# Binder design notes: the mixed-charge face of YER134C

The site on this target is a difficult mixture. Acidic, basic and aromatic side chains sit close together, mostly on loops, so a binder cannot cover it with one greasy patch or one block of charge. Each position has to suit its own neighbours, and a side chain that satisfies one may repel the next.

The target is YER134C, a putative magnesium-dependent phosphatase from the budding yeasts (Saccharomycetales). The binder is a three-helix miniprotein. Structures and effects on binding alike are calculated from modelled interfaces; none is measured at the bench.

Target sequence: MTGYPDVAAFDLDYTIWPCYCDTHLHGPFKPVKSSNGEVLTIICRDGYELTIYKDIPRILGDLKDNGVKLMTASRTWAPEIAQEILKIFKVKYAGVVTPLANLFDEFQWGERSKIGHLRDGLKDLYNTSDLKSKKICLFDDESRNKEVEKYGVKFVYVRDPENGPSWKLYQDYLSGKV

Starting binder sequence: MLDLPIRPRVLADYLAYRRARRRLEGPARDALDQRLSRFFRERNGSSAAARARFRRLHRQMKEVAFDEYQREEAARRQ

Modelled complex:
Amino acid sequence: MTGYPDVAAFDLDYTIWPCYCDTHLHGPFKPVKSSNGEVLTIICRDGYELTIYKDIPRILGDLKDNGVKLMTASRTWAPEIAQEILKIFKVKYAGVVTPLANLFDEFQWGERSKIGHLRDGLKDLYNTSDLKSKKICLFDDESRNKEVEKYGVKFVYVRDPENGPSWKLYQDYLSGKV
Amino acid sequence: MLDLPIRPRVLADYLAYRRARRRLEGPARDALDQRLSRFFRERNGSSAAARARFRRLHRQMKEVAFDEYQREEAARRQ
């Protein structure tokens, strides 16, 4: 099936940002403000810099422009860190600089299965746990999570941990090439 | 675990950190988090190949830790 989904779920580590937030990061976190007000980079306690993947703002913006519900789906053991940095990162959307967290309609995280995350998220968004009732995709960097396809969810494999999901990968998903 | 390229002491320390983090609060937890984050950042090598190797190792340890946690949760519910 091609075109826009009803729901796009995103893993966080190595899908939104190039690290495992529960292991690589330690706060407090300081925003690095660009000239246009965006915060695409944060600095951790020991000076470590983290930048979100370059195509993430464009991909998420396009999905929102087309009415797609966005959700997180992360097995992190430190959801408090993920939540915090999603609020600190800021991206331009619809002419306004806004926290990255504000682009998401639903947050699912913690040490349980991706299927559990997806069912709970769908329940919150649409009052149903039936994953086949909506067109859902999952962007995720771990091939084992292709198992979601058994439940009718399209797995969009993020193969490049250096660059994350590219605009080309995203367009290939929309067109049905992947 | 015998098929993993993980040094046994490194894996044991990682699992111990995982278990301790769940029990600790405040400054003790913060100190533990700081040590772990530094350790993994120092091993996030300068070349793409080195980073890829450490990501695979790190992912394997996270899977072992996840499986351990799931088994503990299942036991608590019985």
């Amino acid at each position: 099936m091609t075109g826009y989904p009803d729901v796009a779920a995103f893993d966080l580590d190595y899908t939104i940002w190039p690290c495992y937030c529960d292991t690589h990061l330690h706060g407090p976190f300081k925003p690095v403000k660009s000239s246009n007000g965006e915060v695409l980079t944060i600095i951790c306690r020991d000076g470590y810099e983290l930048t979100i993947y370059k195509d993430i703002p464009r991909i998420l913006g396009d999905l929102k422009d087309n009415g797609v519900k966005l959700m997180t789906a992360s097995r992190t053991w430190a959801p408090e860190i993920a939540q915090e940095i999603l609020k600190i990162f800021k991206v331009k959307y619809a002419g306004v600089v806004t926290p990255l967290a504000n682009l998401f309609d639903e947050f699912q995280w913690g040490e349980r299965s991706k299927i559990g995350h997806l069912r709970d998220g769908l329940k919150d968004l649409y009052n149903t746990s039936d994953l086949k009732s909506k067109k859902i995709c999952l962007f995720d960097d771990e091939s084992r999570n292709k198992e979601v396809e058994k439940y009718g969810v399209k797995f969009v494999y993020v193969r490049d941990p250096e660059n994350g999901p590219s605009w080309k990968l995203y367009q290939d998903y929309l067109s049905g090439k992947v | 675990m015998l098929d993993l390229p993980i040094r046994p002491r490194v894996l044991a320390d990682y699992l111990a950190y995982r278990r301790a983090r769940r029990r600790l609060e405040g400054p003790a937890r913060d100190a533990l988090d700081q040590r772990l984050s530094r350790f993994f950042r120092e091993r996030n090598g300068s070349s793409a190949a080195a980073r890829a190797r450490f990501r695979r190792l790190h992912r394997q340890m996270k899977e072992v830790a996840f499986d351990e946690y799931q088994r503990e949760e299942a036991a608590r519910r019985q």

In the starting model, helix 1 of the binder faces the target's Trp77 and Glu111. Helix 2 and the loop after it cover the target's Thr23 to His26, Arg45 and Asp46. Helix 3 runs from the target's Glu162 past Tyr20 and Asp22 to Arg75, Glu111 and Arg144. Each variant below is compared with the working design, the best one so far, which at first is this starting binder.

## 1. Arg18Glu + Ser37Asp

With Arg18Glu + Ser37Asp, predicted affinity decreases sharply, and the working design is unchanged. In helix 1, the binder's Arg18 lies against the target's Trp77 and forms a salt bridge with Glu111. In helix 2, Ser37 touches the target's His24. The variant's model is too uncertain to show new contacts. Glu18 would probably repel Glu111, but the two changes are not separated.

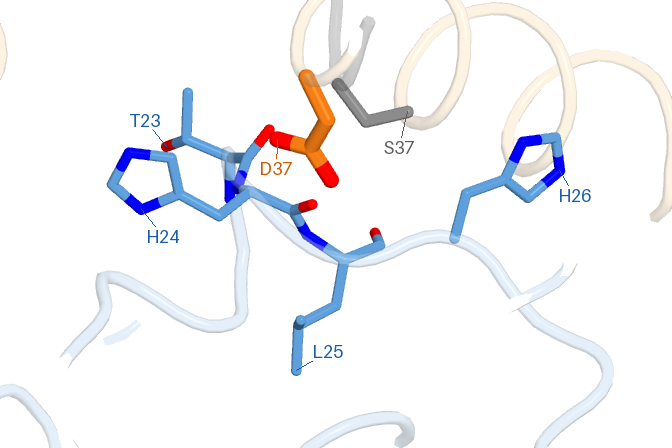
Ser37Asp laid onto the earlier pose, with the old side chain gray, the new one orange and the target's Thr23, His24, Leu25 and His26 blue. The close-ups each come from a single predicted structure, whose polar contacts are dashed; a bond that most other predictions lack is treated as absent in the text.

## 2. Ala65Met + Gln70Lys

Ala65Met + Gln70Lys, both in helix 3, is predicted to weaken binding greatly, so neither change is kept. The binder's Ala65 has no steady contact with the target, while the side chain of Gln70 hydrogen-bonds to the backbone of Glu111. No reliable new placement emerges. Lysine lacks glutamine's amide group and may not replace that bond, though the larger Met65 could also be at fault.

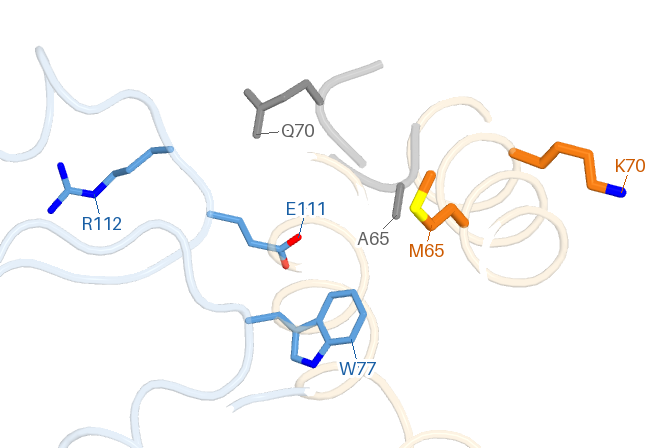
Gln70Lys and Ala65Met laid onto the earlier pose, near the target's Trp77, Glu111 and Arg112.

## 3. Asp30Glu + Ser37Asp

For Asp30Glu + Ser37Asp in helix 2, predicted affinity falls a long way, and the working design stands. The binder's Asp30 contacts the target's His26, with a hydrogen bond, and pairs with Arg45; Glu30 holds no steady contact. Residue 37 moves from His24 to His26. His58 gains a hydrogen bond to His24, but Gln34, Arg51 and Gln70 lose their contacts with His26, Glu162 and the Glu111 backbone. Glutamate keeps the charge but is longer, which may spoil the fit at position 30.

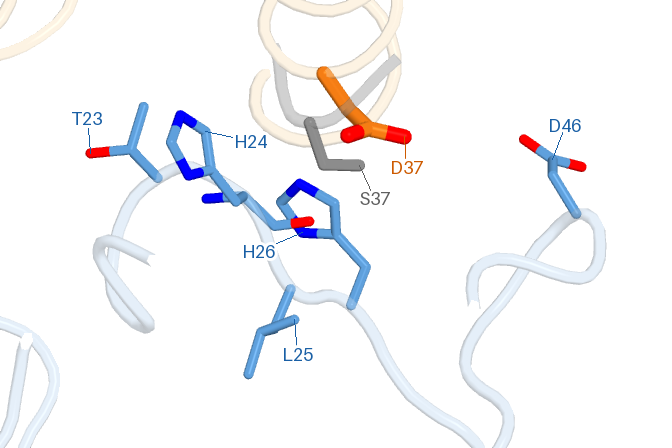
Ser37Asp beside the target's Thr23, His24, Leu25, His26 and Asp46.

## 4. Gln34Asn + Lys62Leu

Gln34Asn + Lys62Leu is predicted to weaken binding by a wide margin and is set aside. The binder's Gln34, in helix 2, rests on the target's His26. Lys62, in helix 3, lies along Tyr20 and pairs with Asp22. The variant's contacts cannot be read with confidence. Leucine has no charge to offer Asp22, a likely part of the loss, but Asn34 is also shorter than glutamine and its share is unknown.

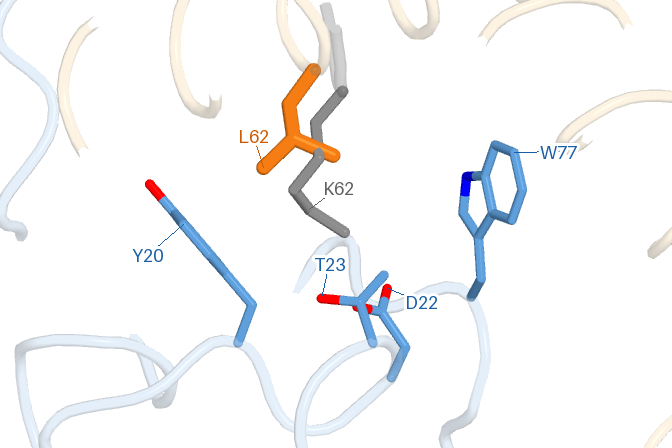
Lys62Leu beside the target's Tyr20, Asp22, Thr23 and Trp77.

## 5. Arg21Ile + Arg38Ile

Under Arg21Ile + Arg38Ile, predicted affinity drops steeply, and both arginines stay. The binder's Arg21, in helix 1, forms a salt bridge with the target's Glu80, which isoleucine cannot do. Arg38, in helix 2, has no steady contact with the target. The variant's pose is unresolved, and the contacts do not show which change does the damage.

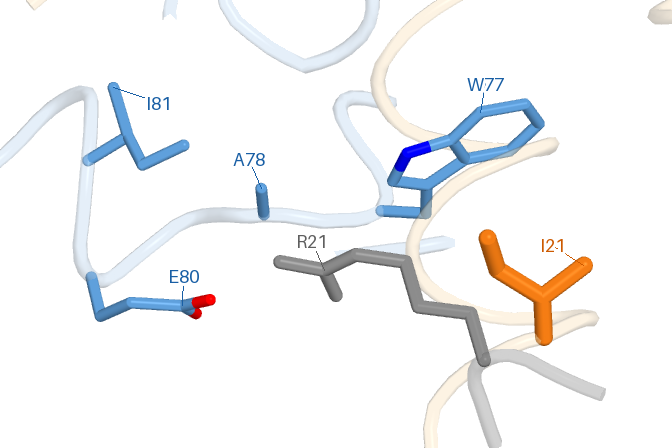
Arg21Ile laid onto the earlier pose, near the target's Trp77, Ala78, Glu80 and Ile81.

## 6. Arg18Val

Arg18Val alone is predicted to weaken binding severely, so the working design keeps its arginine. This helix 1 residue of the binder covers the target's Trp77 and pairs with Glu111. The modelled variant does not settle into a trustworthy arrangement. Valine is smaller and uncharged, so the lost pairing with Glu111 is a plausible cause.

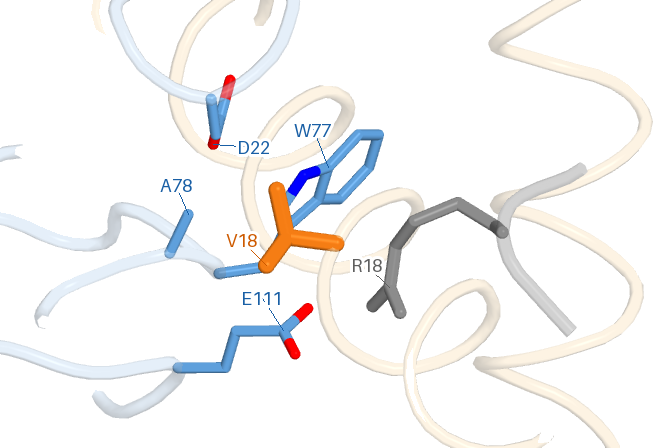
Arg18Val laid onto the earlier pose, near the target's Asp22, Trp77, Ala78 and Glu111.

## 7. Tyr14Phe + Asp30Arg

Tyr14Phe + Asp30Arg brings a large decrease in predicted affinity and is not carried forward. The binder's Tyr14, in helix 1, only grazes the target's Thr23 and Trp77. Asp30, in helix 2, binds His26 and pairs with Arg45. The replacements have no dependable modelled position. Arg30 would bring positive charge towards Arg45, so repulsion may contribute, although the pair is tested together.

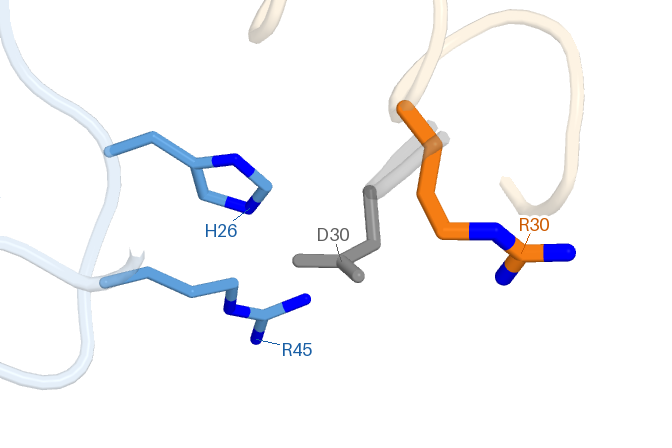
Asp30Arg laid onto the earlier pose, near the target's His26 and Arg45.

## 8. Arg38Lys + Tyr69Met

Arg38Lys + Tyr69Met is predicted to weaken binding drastically, leaving the working design as it was. The binder's Arg38 makes no steady contact with the target, and lysine preserves its charge. Tyr69, in helix 3, lies against the target's Glu111. New contacts cannot be assigned. Methionine lacks tyrosine's ring and hydroxyl, which may matter here, but the result belongs to both changes.

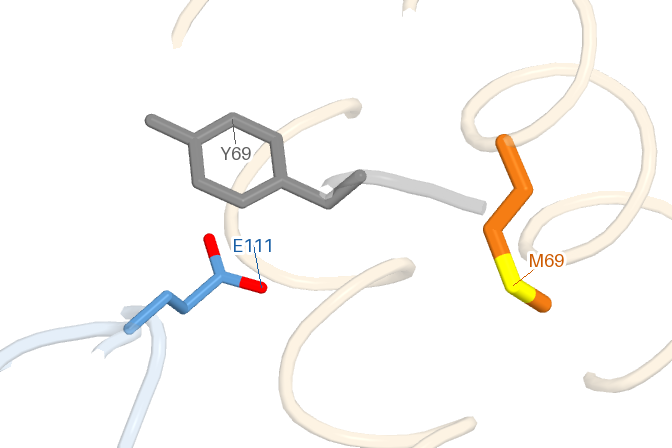
Tyr69Met laid onto the earlier pose, near the target's Glu111.

## 9. Lys62Arg

With Lys62Arg, predicted affinity increases clearly, and the variant becomes the working design. In helix 3, the binder's residue 62 keeps its contact with the target's Tyr20 and its salt bridge with Asp22. Arginine also reaches Trp77 and hydrogen-bonds to Thr23. Arg51's salt bridge with Glu162 disappears. The larger, still positive side chain probably gains more locally than is lost there.

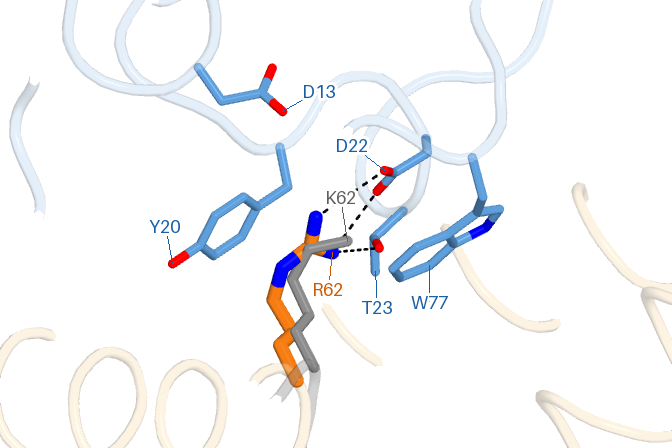
Lys62Arg beside the target's Asp13, Tyr20, Asp22, Thr23 and Trp77.

## 10. Phe66Asp

Phe66Asp is predicted to weaken binding very strongly, and Phe66 remains. In helix 3 of the working design, this binder residue touches the target's Arg75, Glu111, Arg112 and Arg144. Asp66 has no steady contact, and the whole binder adopts a different pose. Despite the nearby arginines, a small acid does not make up for the ring, whose broad surface probably helps hold the pose.

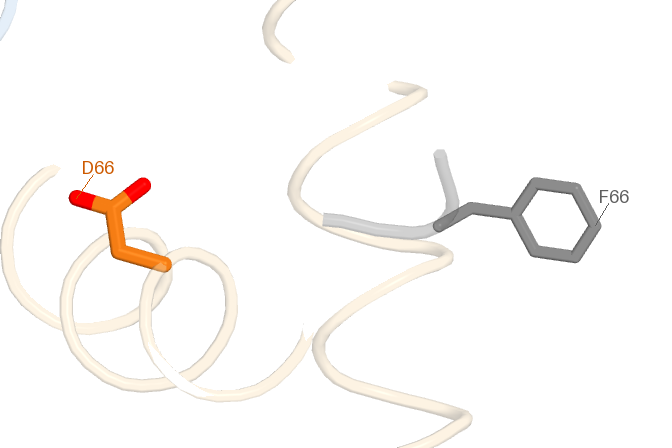
Phe66Asp, with the old binder laid onto the new pose and no target residue close enough to be drawn.

## 11. Arg41Asn + Asp67Glu

Arg41Asn + Asp67Glu leads to a heavy loss of predicted affinity, and the working design persists. The binder's Arg41, in the loop after helix 2, reaches the backbone of the target's His24, touches Tyr48 and pairs with Asp46. Asp67, in helix 3, pairs with Arg144. The new model is not clear enough to interpret. Asparagine is short and neutral, so losing the Asp46 pairing is a likely contributor; the effect of Glu67 is not isolated.

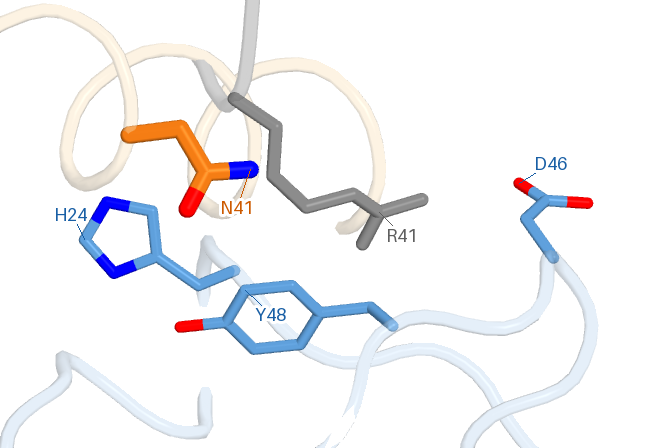
Arg41Asn laid onto the earlier pose, near the target's His24, Asp46 and Tyr48.

## 12. Phe40Tyr + Asp67Gln

For Phe40Tyr + Asp67Gln, predicted affinity is far lower, and neither change is adopted. The binder's Phe40, in helix 2, sits against the target's Thr23, and tyrosine adds a hydroxyl to that ring. Asp67, in helix 3, pairs with Arg144. The variant has no well-defined pose. Glutamine carries no charge, so the Arg144 salt bridge is probably lost, but Tyr40 may be equally to blame.

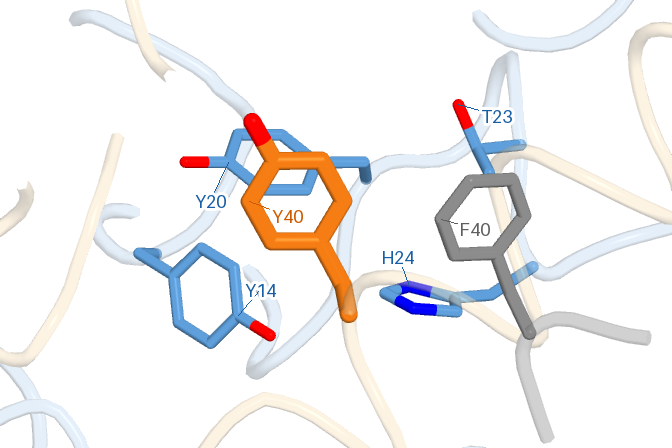
Phe40Tyr laid onto the earlier pose, near the target's Tyr14, Tyr20, Thr23 and His24.

## 13. Tyr69Arg

Tyr69Arg, on its own, is predicted to weaken binding profoundly and is dropped. The binder's Tyr69, in helix 3, lies against the target's Glu111. By charge alone, arginine should suit that acid, yet the model finds no convincing pose. The aromatic ring may therefore matter more here than an added charge, though the contacts do not prove it.

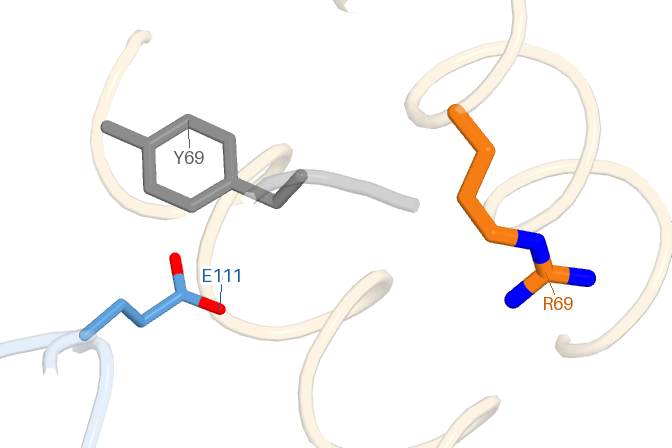
Tyr69Arg laid onto the earlier pose, near the target's Glu111.

## 14. Asp30Leu + Phe66Arg

Asp30Leu + Phe66Arg causes predicted affinity to collapse, and the working design holds. The binder's Asp30 loses its salt bridge with the target's Arg45, and Leu30 finds no steady contact. Phe66 gives up its cluster around Arg75, Glu111, Arg112 and Arg144. Arg66 pairs with Glu142 instead, close to the like-charged Arg144, in a shifted pose. One new salt bridge probably cannot repay both losses.

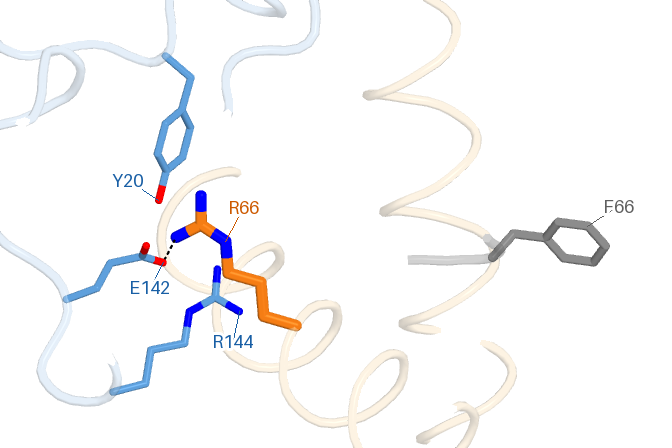
Phe66Arg, with the old binder laid onto the new pose, near the target's Tyr20, Glu142 and Arg144.

## 15. Asp33Ala

With Asp33Ala, predicted affinity decreases plainly, and Asp33 stays. This helix 2 residue of the binder has no steady contact with the target, and Ala33 only brushes His26. Elsewhere, Tyr14 gains contact with Trp77 and Arg51 pairs with Glu162, while Asp67 loses its salt bridge with Arg144. This mixed exchange does not fully explain the loss.

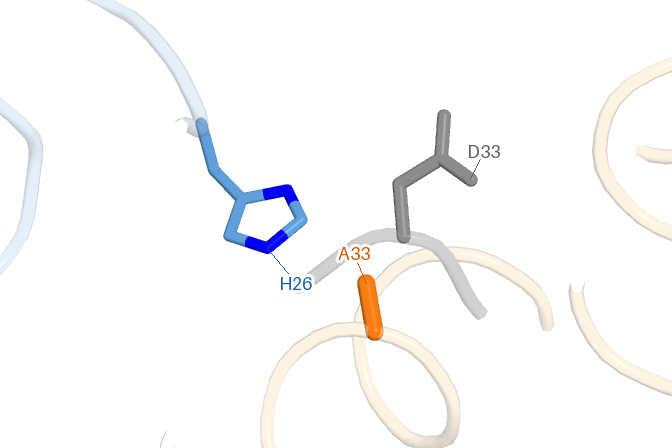
Asp33Ala beside the target's His26.

## 16. Ser37Ala + Glu42Pro

Ser37Ala + Glu42Pro is predicted to strengthen binding clearly, and both changes enter the working design. In helix 2, the binder's Ala37 keeps the contact with the target's His24 and forms a backbone-to-backbone hydrogen bond with Thr23. In the following loop, Pro42 lightly meets His24, where Glu42 had no steady contact. Phe40's backbone now hydrogen-bonds to His24, Arg21 touches Ala78, and Arg51 pairs with Glu162. Serine's hydroxyl seems dispensable here, but the gain cannot be divided between the two changes.

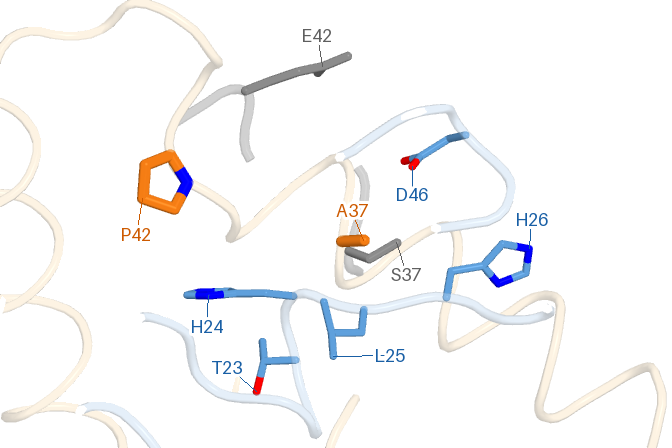
Ser37Ala and Glu42Pro beside the target's Thr23, His24, Leu25, His26 and Asp46.

## 17. Arg22Leu + Arg62Glu

Arg22Leu + Arg62Glu is predicted to weaken binding enormously, so both arginines are retained. The binder's Arg22, in helix 1, pairs with the target's Glu111. Arg62, in helix 3, pairs with Asp13 and Asp22 and lies along Tyr20 and Trp77. The variant's arrangement remains unclear. Glu62 would face two acids, so repulsion is a likely factor, alongside the untested share of Leu22.

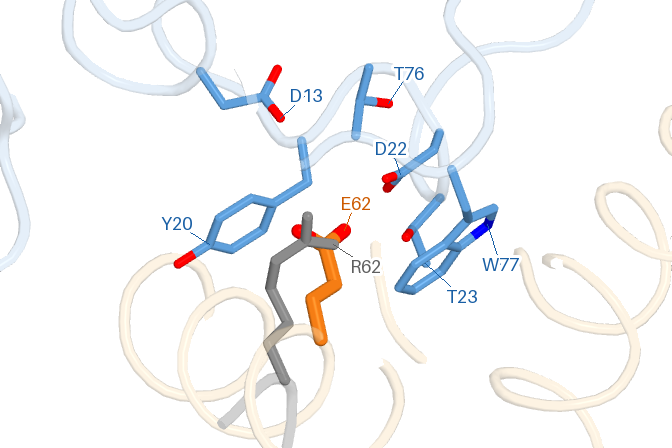
Arg62Glu laid onto the earlier pose, near the target's Asp13, Tyr20, Asp22, Thr23, Thr76 and Trp77.

## 18. Gln34Glu + Asn44Glu

For Gln34Glu + Asn44Glu, predicted affinity increases clearly, and both changes join the working design. In helix 2, the binder's Glu34 keeps the contact with the target's His26 and adds a salt bridge with Arg45. In the loop, Asn44 only skims Tyr48, and Glu44 has no steady contact. Arg55 gains a pairing with Glu162, while Arg21 loses contact with Ala78 and Glu80, and Arg29 loses its Glu80 salt bridge. The new charge pairing at position 34 probably helps, though Glu44's part is not isolated.

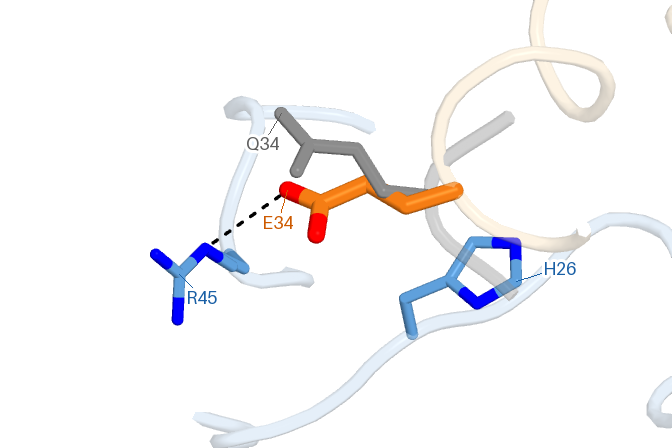
Gln34Glu beside the target's His26 and Arg45.

## The overall best design

The last variant is the best overall, with predicted binding far stronger than the starting binder's. It carries Gln34Glu, Ser37Ala, Glu42Pro, Asn44Glu and Lys62Arg.

Final binder sequence: MLDLPIRPRVLADYLAYRRARRRLEGPARDALDERLARFFRPREGSSAAARARFRRLHRQMREVAFDEYQREEAARRQ

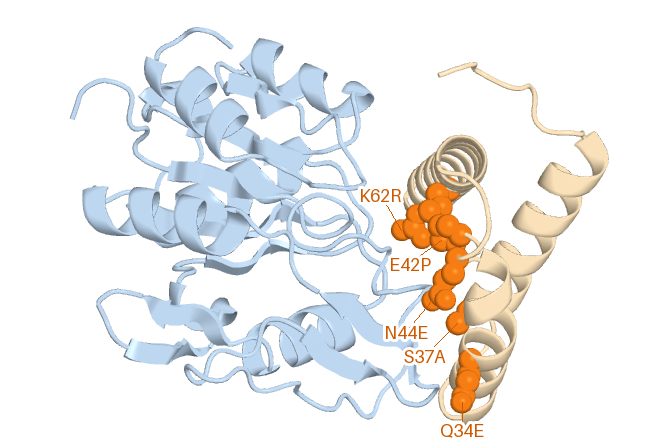
The whole final complex, with the target pale blue, the binder pale orange and the side chains that differ from the start as orange spheres.

## What this target wants from a binder

The predictions favor a binder that matches charge locally and keeps its aromatic anchors. The clearest lesson is at position 62, beside the target's Tyr20, Asp22 and Trp77: a long, positive side chain suits it, and arginine does better than lysine. Leucine and glutamate there both accompany large losses, though each is tested with a second change. Position 18 favors arginine, facing Trp77 and Glu111; valine alone is enough to cost a great deal.

In helix 3, Phe66 and Tyr69 are best left aromatic. Single changes to aspartate at 66 and arginine at 69 are both predicted to be very damaging, even where charge alone might look favorable.

Helix 2 needs acids near the target's His26 and Arg45. Glu34 appears in the best design, and every replacement of Asp30 goes with a large loss, but always in company. Asp33 is worth keeping, as alanine alone is worse. At position 37, small and uncharged alanine belongs to a successful pair, while aspartate appears only in failing ones.

Arg41, Asp67 and Gln70 make sensible polar contacts in the final model and look worth preserving, with less certainty because their changes are never tested alone. Arg21's pairing with Glu80 seems less essential, since it vanishes in the best design. Above all, avoid placing acids against the target's Asp22 or Glu111, or trading an aromatic anchor for a charge.